Designing a minibinder against a Cyclobacteriaceae 2'-5' RNA ligase

This site on the 2'-5' RNA ligase from Cyclobacteriaceae mixes aromatic and aliphatic surfaces with histidines, threonines and several basic side chains. A binder has to cover the nonpolar patches without leaving the polar groups between them short of partners.

Target sequence: MADLQKYFLAILPPKDFGEQVHDLKLSLKEEFGVKYALKSPAHITLKMPFLYNSNKEGRLVEALKNFNQGFSPFPLSIRGVDQFRRRVLFLSVAKQPKLFELQDGLRIFGKRGLKLNLELSDTNYHPHLTVAFQDIKKEQFDSIRSRVEKAGLEVDYKVGSYYLLKRINGLWEPQTEIFLAET

Starting binder, 66 residues: NMEEKEKLIEEEIKEMKRYADKNQVKELVNLLKELKSNKDKKEKKEILELLTVLIMLYSIYSDGPV

The two are predicted to dock like this:
Amino acid sequence: MADLQKYFLAILPPKDFGEQVHDLKLSLKEEFGVKYALKSPAHITLKMPFLYNSNKEGRLVEALKNFNQGFSPFPLSIRGVDQFRRRVLFLSVAKQPKLFELQDGLRIFGKRGLKLNLELSDTNYHPHLTVAFQDIKKEQFDSIRSRVEKAGLEVDYKVGSYYLLKRINGLWEPQTEIFLAET
Amino acid sequence: NMEEKEKLIEEEIKEMKRYADKNQVKELVNLLKELKSNKDKKEKKEILELLTVLIMLYSIYSDGPV
Repeated sequence: MADLQKYFLAILPPKDFGEQVHDLKLSLKEEFGVKYALKSPAHITLKMPFLYNSNKEGRLVEALKNFNQGFSPFPLSIRGVDQFRRRVLFLSVAKQPKLFELQDGLRIFGKRGLKLNLELSDTNYHPHLTVAFQDIKKEQFDSIRSRVEKAGLEVDYKVGSYYLLKRINGLWEPQTEIFLAET
Repeated sequence: NMEEKEKLIEEEIKEMKRYADKNQVKELVNLLKELKSNKDKKEKKEILELLTVLIMLYSIYSDGPV
């Protein structure tokens, strides 16, 4: 019998940057009461959540490792603040062609190689690092955006891997770091 | 095309009812209605972007069973 568990694929930024984002989210909670984004560590989604038989998790990881041999590490910039309408505030991710190639490849491989369901969100990809979204009051939006801008968070780094995250007891746990091909 | 994307979103919202709360689902339904009724191509693109991002975020951040 299949034991279906919930997984997703994401790039995690460098540890120090992730801690800076976490500290920003804590300050937004303290100052404005917005806290929903604290339910996950800083991440950039590559493949939105899907169900997979956890008894085959090792096979999933092996398949992803093999698929990744077609992709090399690439530079990525996270800087600047933007928004989706007045609903989601995020740190901007530079439109790096290699990021889009990786995401598109994972979408196709997920459908054809892993038989995962196709999700529209994977076919209309907008890479971003969310800092606030669910609990933003309309009257606070501009103030929260200004606070995020004032933090001035930015990083340039080389993406060499992404993570398989697994939903365990209501939390997302990085289960396996999956490396791209060596240069 | 947009009509095909609207249909896919409708199906995704139905699936989301299993783990998103009632207010989250209502928001997505209202945004889908706005997408279908909007005639401005730029506005439709912005609404589509928000819908796809919110569906993803609710899938990640929801506490519901699944």

The binder's third helix makes most of the starting contacts, flanked by the other helices and a C-terminal loop. All structures here are computed, as is every judgment of whether binding rises, falls or holds; nothing is measured. Mutations always refer to the binder, and each variant is built on and compared with the running best.

Variant 1. E12D+Y58K+D63W: a much worse binder, by prediction. Binder Asp63 forms salt bridges with target Lys39 and Arg167, which tryptophan trades for packing on Tyr36 and Lys39. Binder Lys58 keeps a hydrogen bond to target Gln134 but gives up Phe133 and Arg87, while the shorter Asp12 loses its hold on target Leu120. Removing an acid and adding a base probably suits this basic surface poorly.

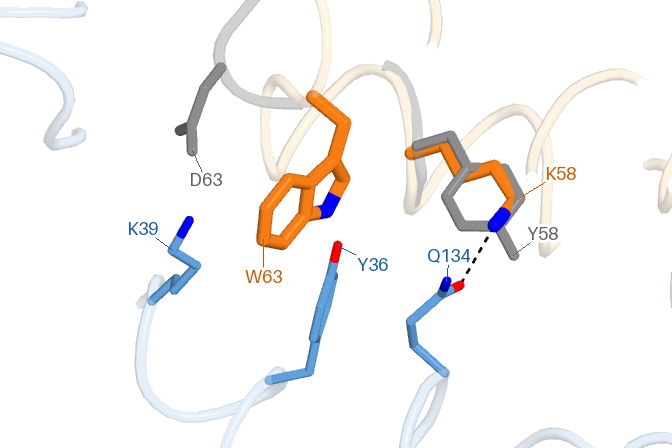
D63W and Y58K near target Tyr36, Lys39 and Gln134, with the old binder overlaid on the new pose, old side chains in gray, new ones in orange and target residues in blue. Dashes in these pictures mark polar contacts in a single prediction; some don't hold up in repeat predictions, and the text doesn't count them.

Variant 2. If the binder takes on M56Q+Y58F+I60E, its engagement with the target will likely be preserved. Binder Gln56 gains a hydrogen bond to target Thr45 but leaves Met48 and His128. Binder Glu60 exchanges packing on target Phe8 and Trp172 for hydrogen bonds to His43 and Thr45. Binder Phe58 stays on target Phe133, without tyrosine's bonds to Arg87 and Gln134. Gains and losses appear to cancel, and the starting design stays.

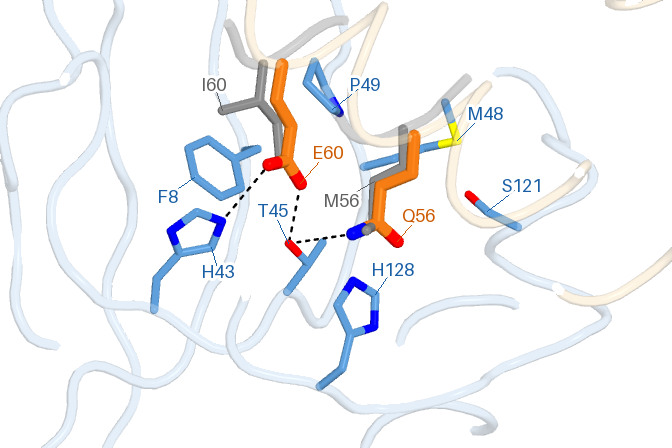
I60E and M56Q among target Phe8, His43, Thr45 and Met48.

Variant 3. Following K5Y+Y58F+I60E, predicted binding to the target is enhanced. On the first helix, binder Lys5 only grazes target Leu120, whereas Tyr5 rests against Asn124. Binder Phe58 again lies on target Phe133, and Glu60 bonds to His43 and Thr45, plausible donors for a carboxylate. Variant 2 shares these last two mutations, so the difference lies in adding Tyr5, keeping Met56, or both. This becomes the running best.

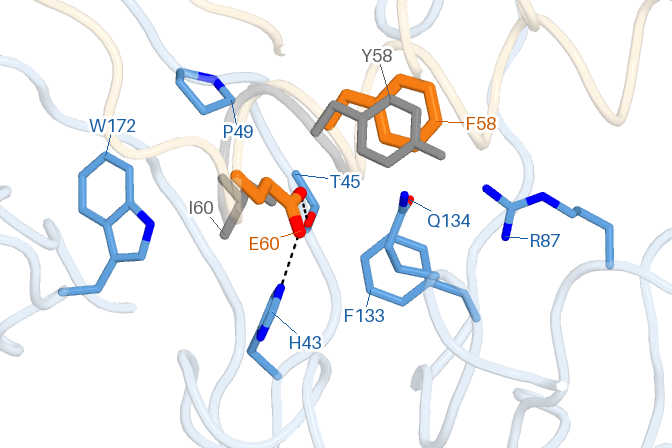
I60E and Y58F with target His43, Thr45, Arg87 and Phe133.

Variant 4. E12D+M56Q is a predicted gain for binding. Binder Asp12 remains near the like-charged target Glu119 but no longer presses on it, and it bonds to the Leu120 backbone. Where binder Met56 packs on target Thr45 and Ser121, Gln56 bonds to Thr45 and packs on Met48. Binder Tyr5, Leu8 and Leu48 also add contacts along target Leu118 to Thr123. Both mutations appeared earlier in variants that brought no gain, so context seems to matter. The pair joins the running best.

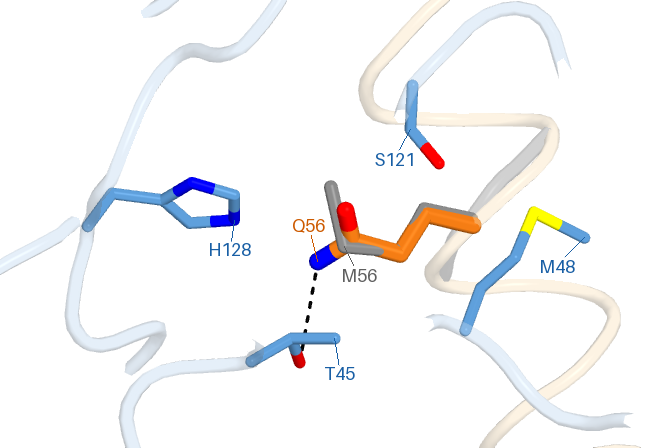
M56Q beside target Thr45, Met48, Ser121 and His128.

Variant 5. Modelled binding under E34A+E49K is severely impaired. Alanine removes the salt bridge from binder Glu34, on the second helix, to target Arg85. Binder Lys49 touches target Phe84 and His126 just as glutamate does. The lost bridge and the more positive charge are both plausible causes. The running best is unchanged.

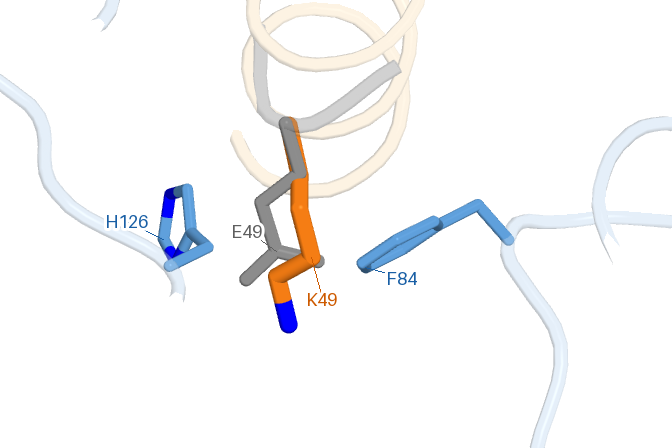
E49K against target Phe84 and His126.

Variant 6. Introduced into the binder, I47V+E49T gives a predicted affinity that is conserved. Binder residue 47 only brushes target Arg85 either way, and Thr49 retains the packing on Phe84 and His126, which suggests that this spot needs no acid. Binder Tyr5 loses target Thr123 and Asn124 at no evident net cost. Neither mutation is kept.

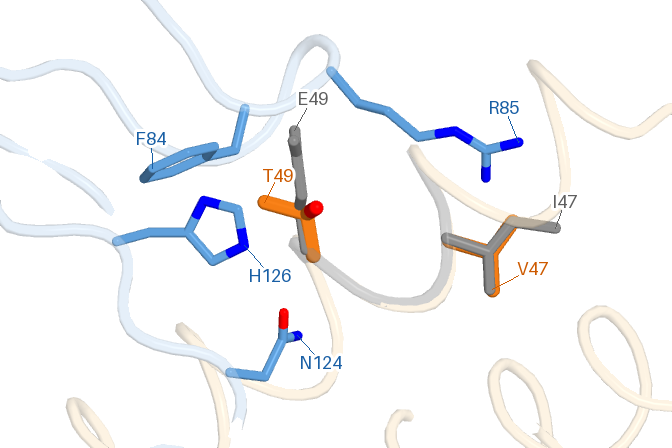
E49T and I47V near target Phe84, Arg85 and His126.

Variant 7. F58L+E60L: a far worse binder in the model. Binder Leu58 hardly reaches target Phe133, on which the phenylalanine ring packs. Binder Leu60 gains target Phe8 and Trp172 but cannot hydrogen-bond to His43 and Thr45. The added nonpolar contact apparently fails to repay the lost ring and polar bonds, and both mutations are dropped.

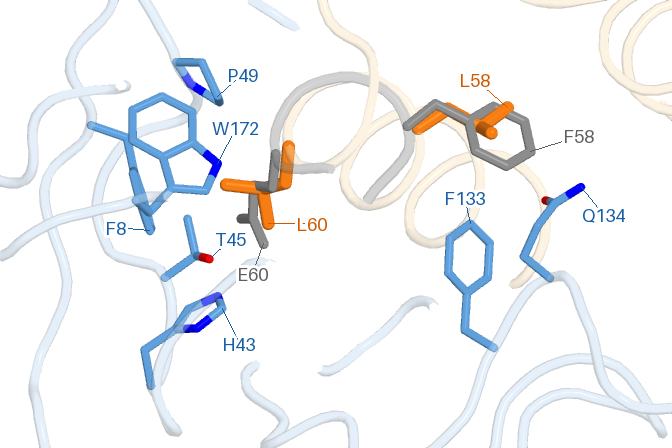
E60L and F58L with target Phe8, His43, Thr45, Phe133 and Trp172.

Variant 8. With K45E+S59A, engagement with the target will likely be preserved. Binder residue 45 has no lasting target contact with either charge. Binder Ala59 still fits against target Pro49, although serine's backbone hydrogen bond to Lys6 disappears, as does the bridge from binder Glu43 to target Arg85. The serine hydroxyl looks dispensable, but the running best stands.

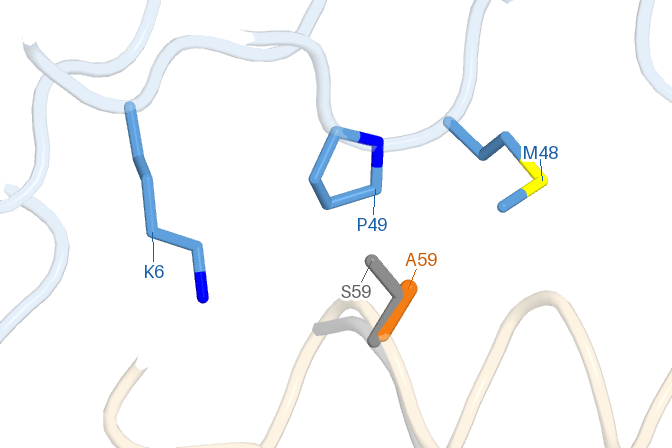
S59A beside target Lys6, Met48 and Pro49.

Variant 9. Following L8K+E27H+L57T, predicted binding is sharply reduced. The complex cannot be modelled with confidence, so only the old contacts are informative. Binder Leu8 covers target Leu118 and Leu120, Glu27 pairs with Arg87, and Leu57 sits on Val88, Thr130 and Phe133. Making both leucines polar while removing an acid could weaken all these regions at once. The variant is discarded.

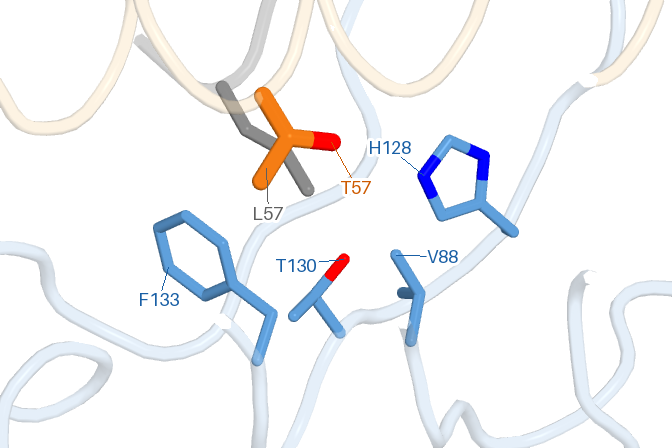
L57T with target Val88, His128, Thr130 and Phe133.

Variant 10. F58M+S59Q is a predicted loss for binding. Binder Met58 leaves target Phe133 and only skims Arg87 and Gln134. The longer Gln59 lies on target Met48, giving up serine's contacts with Pro49 and Lys6. Some first-helix contacts also go, hinting at a shifted pose. Neither mutation is carried forward.

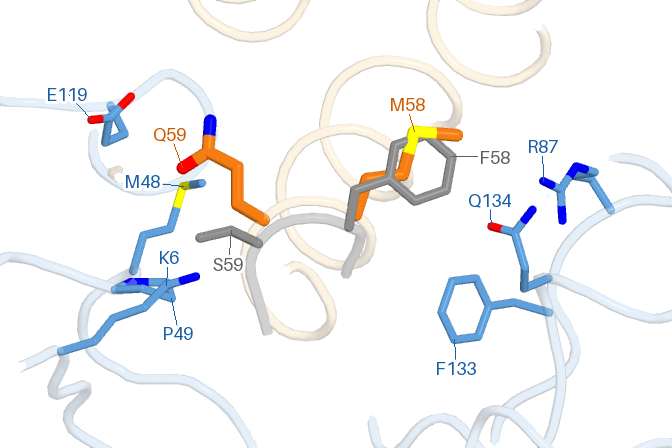
S59Q and F58M near target Lys6, Met48, Pro49 and Phe133.

Variant 11. Binding under L8I+L50W+Q56R is expected to be greatly impaired. Binder Arg56 keeps target Met48 but loses glutamine's bond to Thr45, and it brings a positive charge into a basic site. Binder Ile8 swaps target Leu118 for Thr123, while Trp50 adds bulk against Arg85 and Arg87 without finding new partners. The bridge from binder Glu34 to target Arg85 also breaks. No single cause is isolated, and the running best stays.

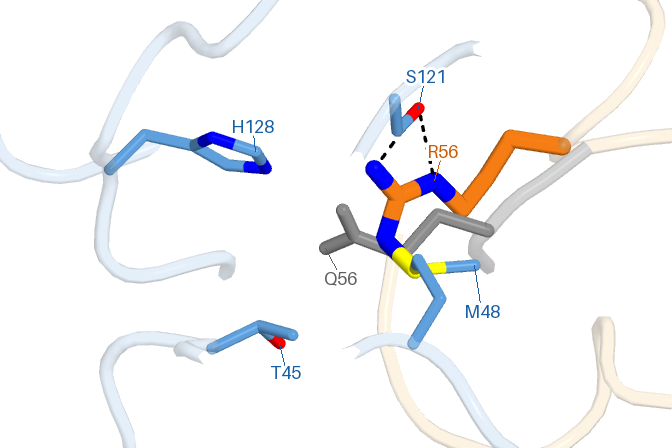
Q56R among target Thr45, Met48, Ser121 and His128.

Variant 12. M16L+E60M gives a computed affinity that is badly compromised. Binder Met60 packs on target Phe8, His43, Pro49 and Trp172 but lacks glutamate's hydrogen bonds to His43 and Thr45. Binder residue 16 has no stable target contact before or after, so position 60 is the likelier cause, although an effect on the binder's fold remains possible. Both mutations are rejected.

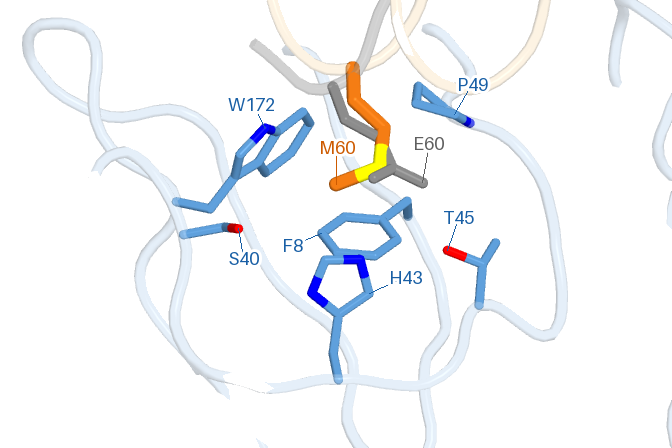
E60M surrounded by target Phe8, His43, Thr45, Pro49 and Trp172.

Variant 13. F58Y+E60M: a worse predicted binder. Binder Tyr58 regains its hydrogen bonds to target Arg87 and Gln134 but no longer packs on Phe133, and Met60 again forfeits the bonds to His43 and Thr45. The loss is milder than in variant 12, perhaps because tyrosine compensates in part or because Met16 is intact. The running best remains.

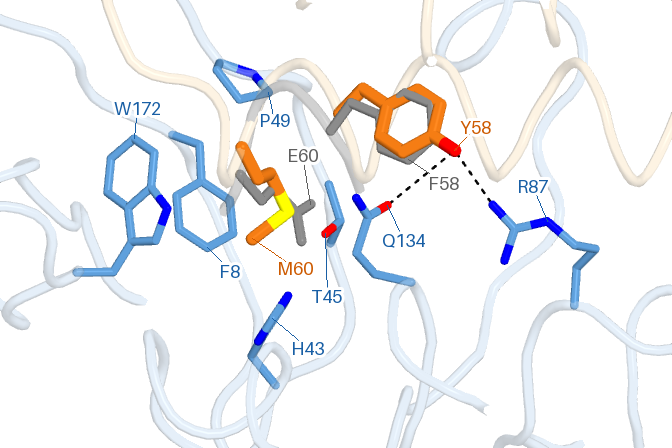
E60M and F58Y with target His43, Thr45, Arg87 and Gln134.

Variant 14. If the binder takes on E49T+S59A, its engagement will likely be unaltered. Binder Thr49 holds target Phe84 and His126 in glutamate's place, and Ala59 holds Pro49 but loses serine's backbone bond to Lys6. This agrees with variants 6 and 8, suggesting that both positions accept a smaller side chain that keeps the packing. Neither is adopted.

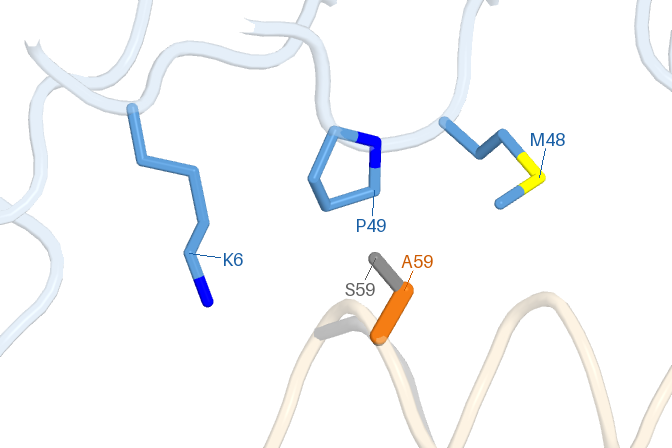
S59A next to target Lys6, Met48 and Pro49.

Variant 15. Following Y5I+E49V+E60D, modelled binding is greatly reduced. Binder Ile5 scarcely meets target Leu120, whereas tyrosine spans Leu120, Thr123 and Asn124. Binder Val49 keeps the existing contacts. Binder Asp60 still bonds to target His43 and Thr45, but loses the packing on His43 and Pro49 and the backbone bond to Arg167. Reach may therefore matter at position 5, position 60 or both. The variant is set aside.

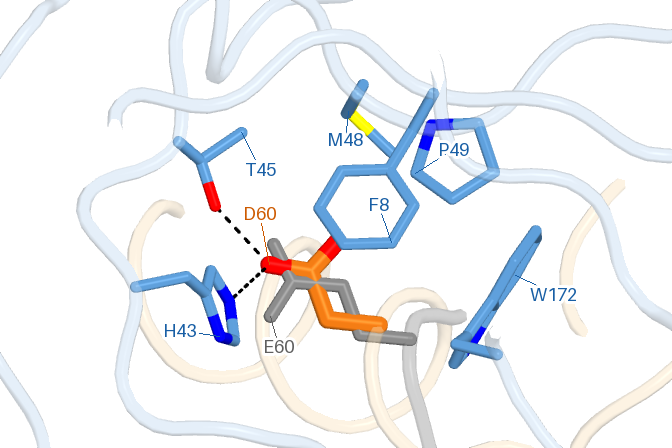
E60D near target His43, Thr45, Pro49 and Trp172.

Variant 16. Q24T+S59W is a large predicted loss for binding. Binder Thr24 seems too short to keep glutamine's hydrogen bond to target Gln134. Binder Trp59, like Gln59 earlier, lies on target Met48 and loses Pro49 and Lys6. The same first-helix contacts with target Leu118 and Leu120 vanish too, suggesting that bulk here displaces the binder. Neither mutation is retained.

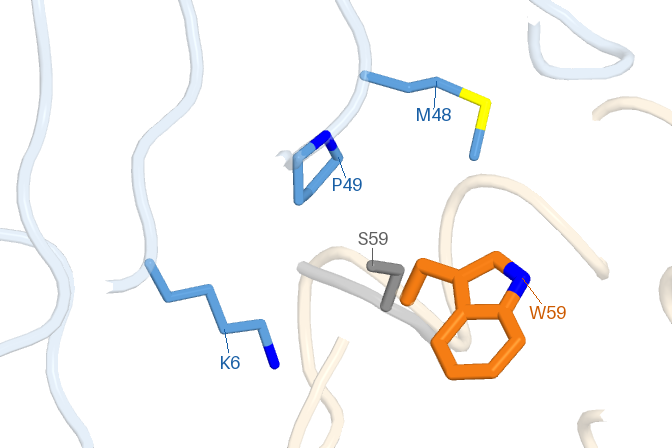
S59W with target Lys6, Met48 and Pro49.

The best design overall is variant 4, which carries K5Y+E12D+M56Q+Y58F+I60E. It has a confidently modelled interface and is predicted to bind far better than the start.

Final binder: NMEEYEKLIEEDIKEMKRYADKNQVKELVNLLKELKSNKDKKEKKEILELLTVLIQLFSEYSDGPV

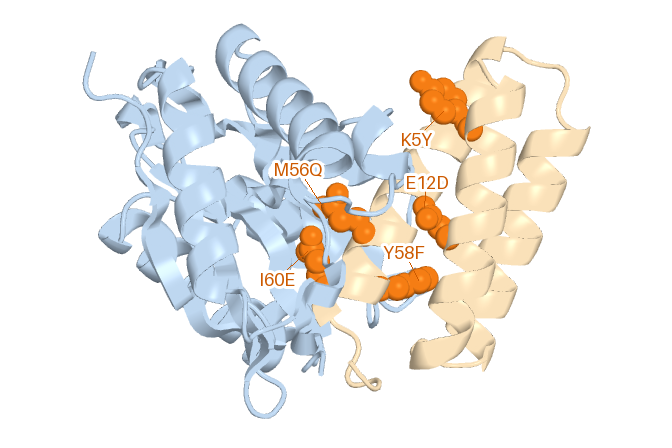
The final complex, with the target in pale blue, the binder in pale orange and side chains that differ from the start as orange spheres.

For this target, the predictions favor a third helix that combines polar and nonpolar contacts, though every preference is inferred from combined mutations. Binder position 60 does best as glutamate, which bonds to target His43 and Thr45 while reaching Pro49, with glutamine at 56 also bonding to Thr45. Phenylalanine at 58 and leucine at 57 cover target Phe133, as does the untested binder Tyr61. Binder position 59 suits serine or alanine against target Pro49, while 49 accepts glutamate or threonine.

Around that core, the predictions favor binder Tyr5, Leu8 and Asp12 along the target stretch from Leu118 to Asn124, and binder Gln24 within reach of target Gln134. They also favor keeping the binder's acids opposite the target's bases: Glu27 with Arg87, Glu34 with Arg85, and Asp63 with Lys39 and Arg167. The changes they disfavor are removing those acids, adding positive charge at the interface, enlarging residue 59, losing the ring at 58, and replacing Glu60 with a nonpolar or shorter side chain.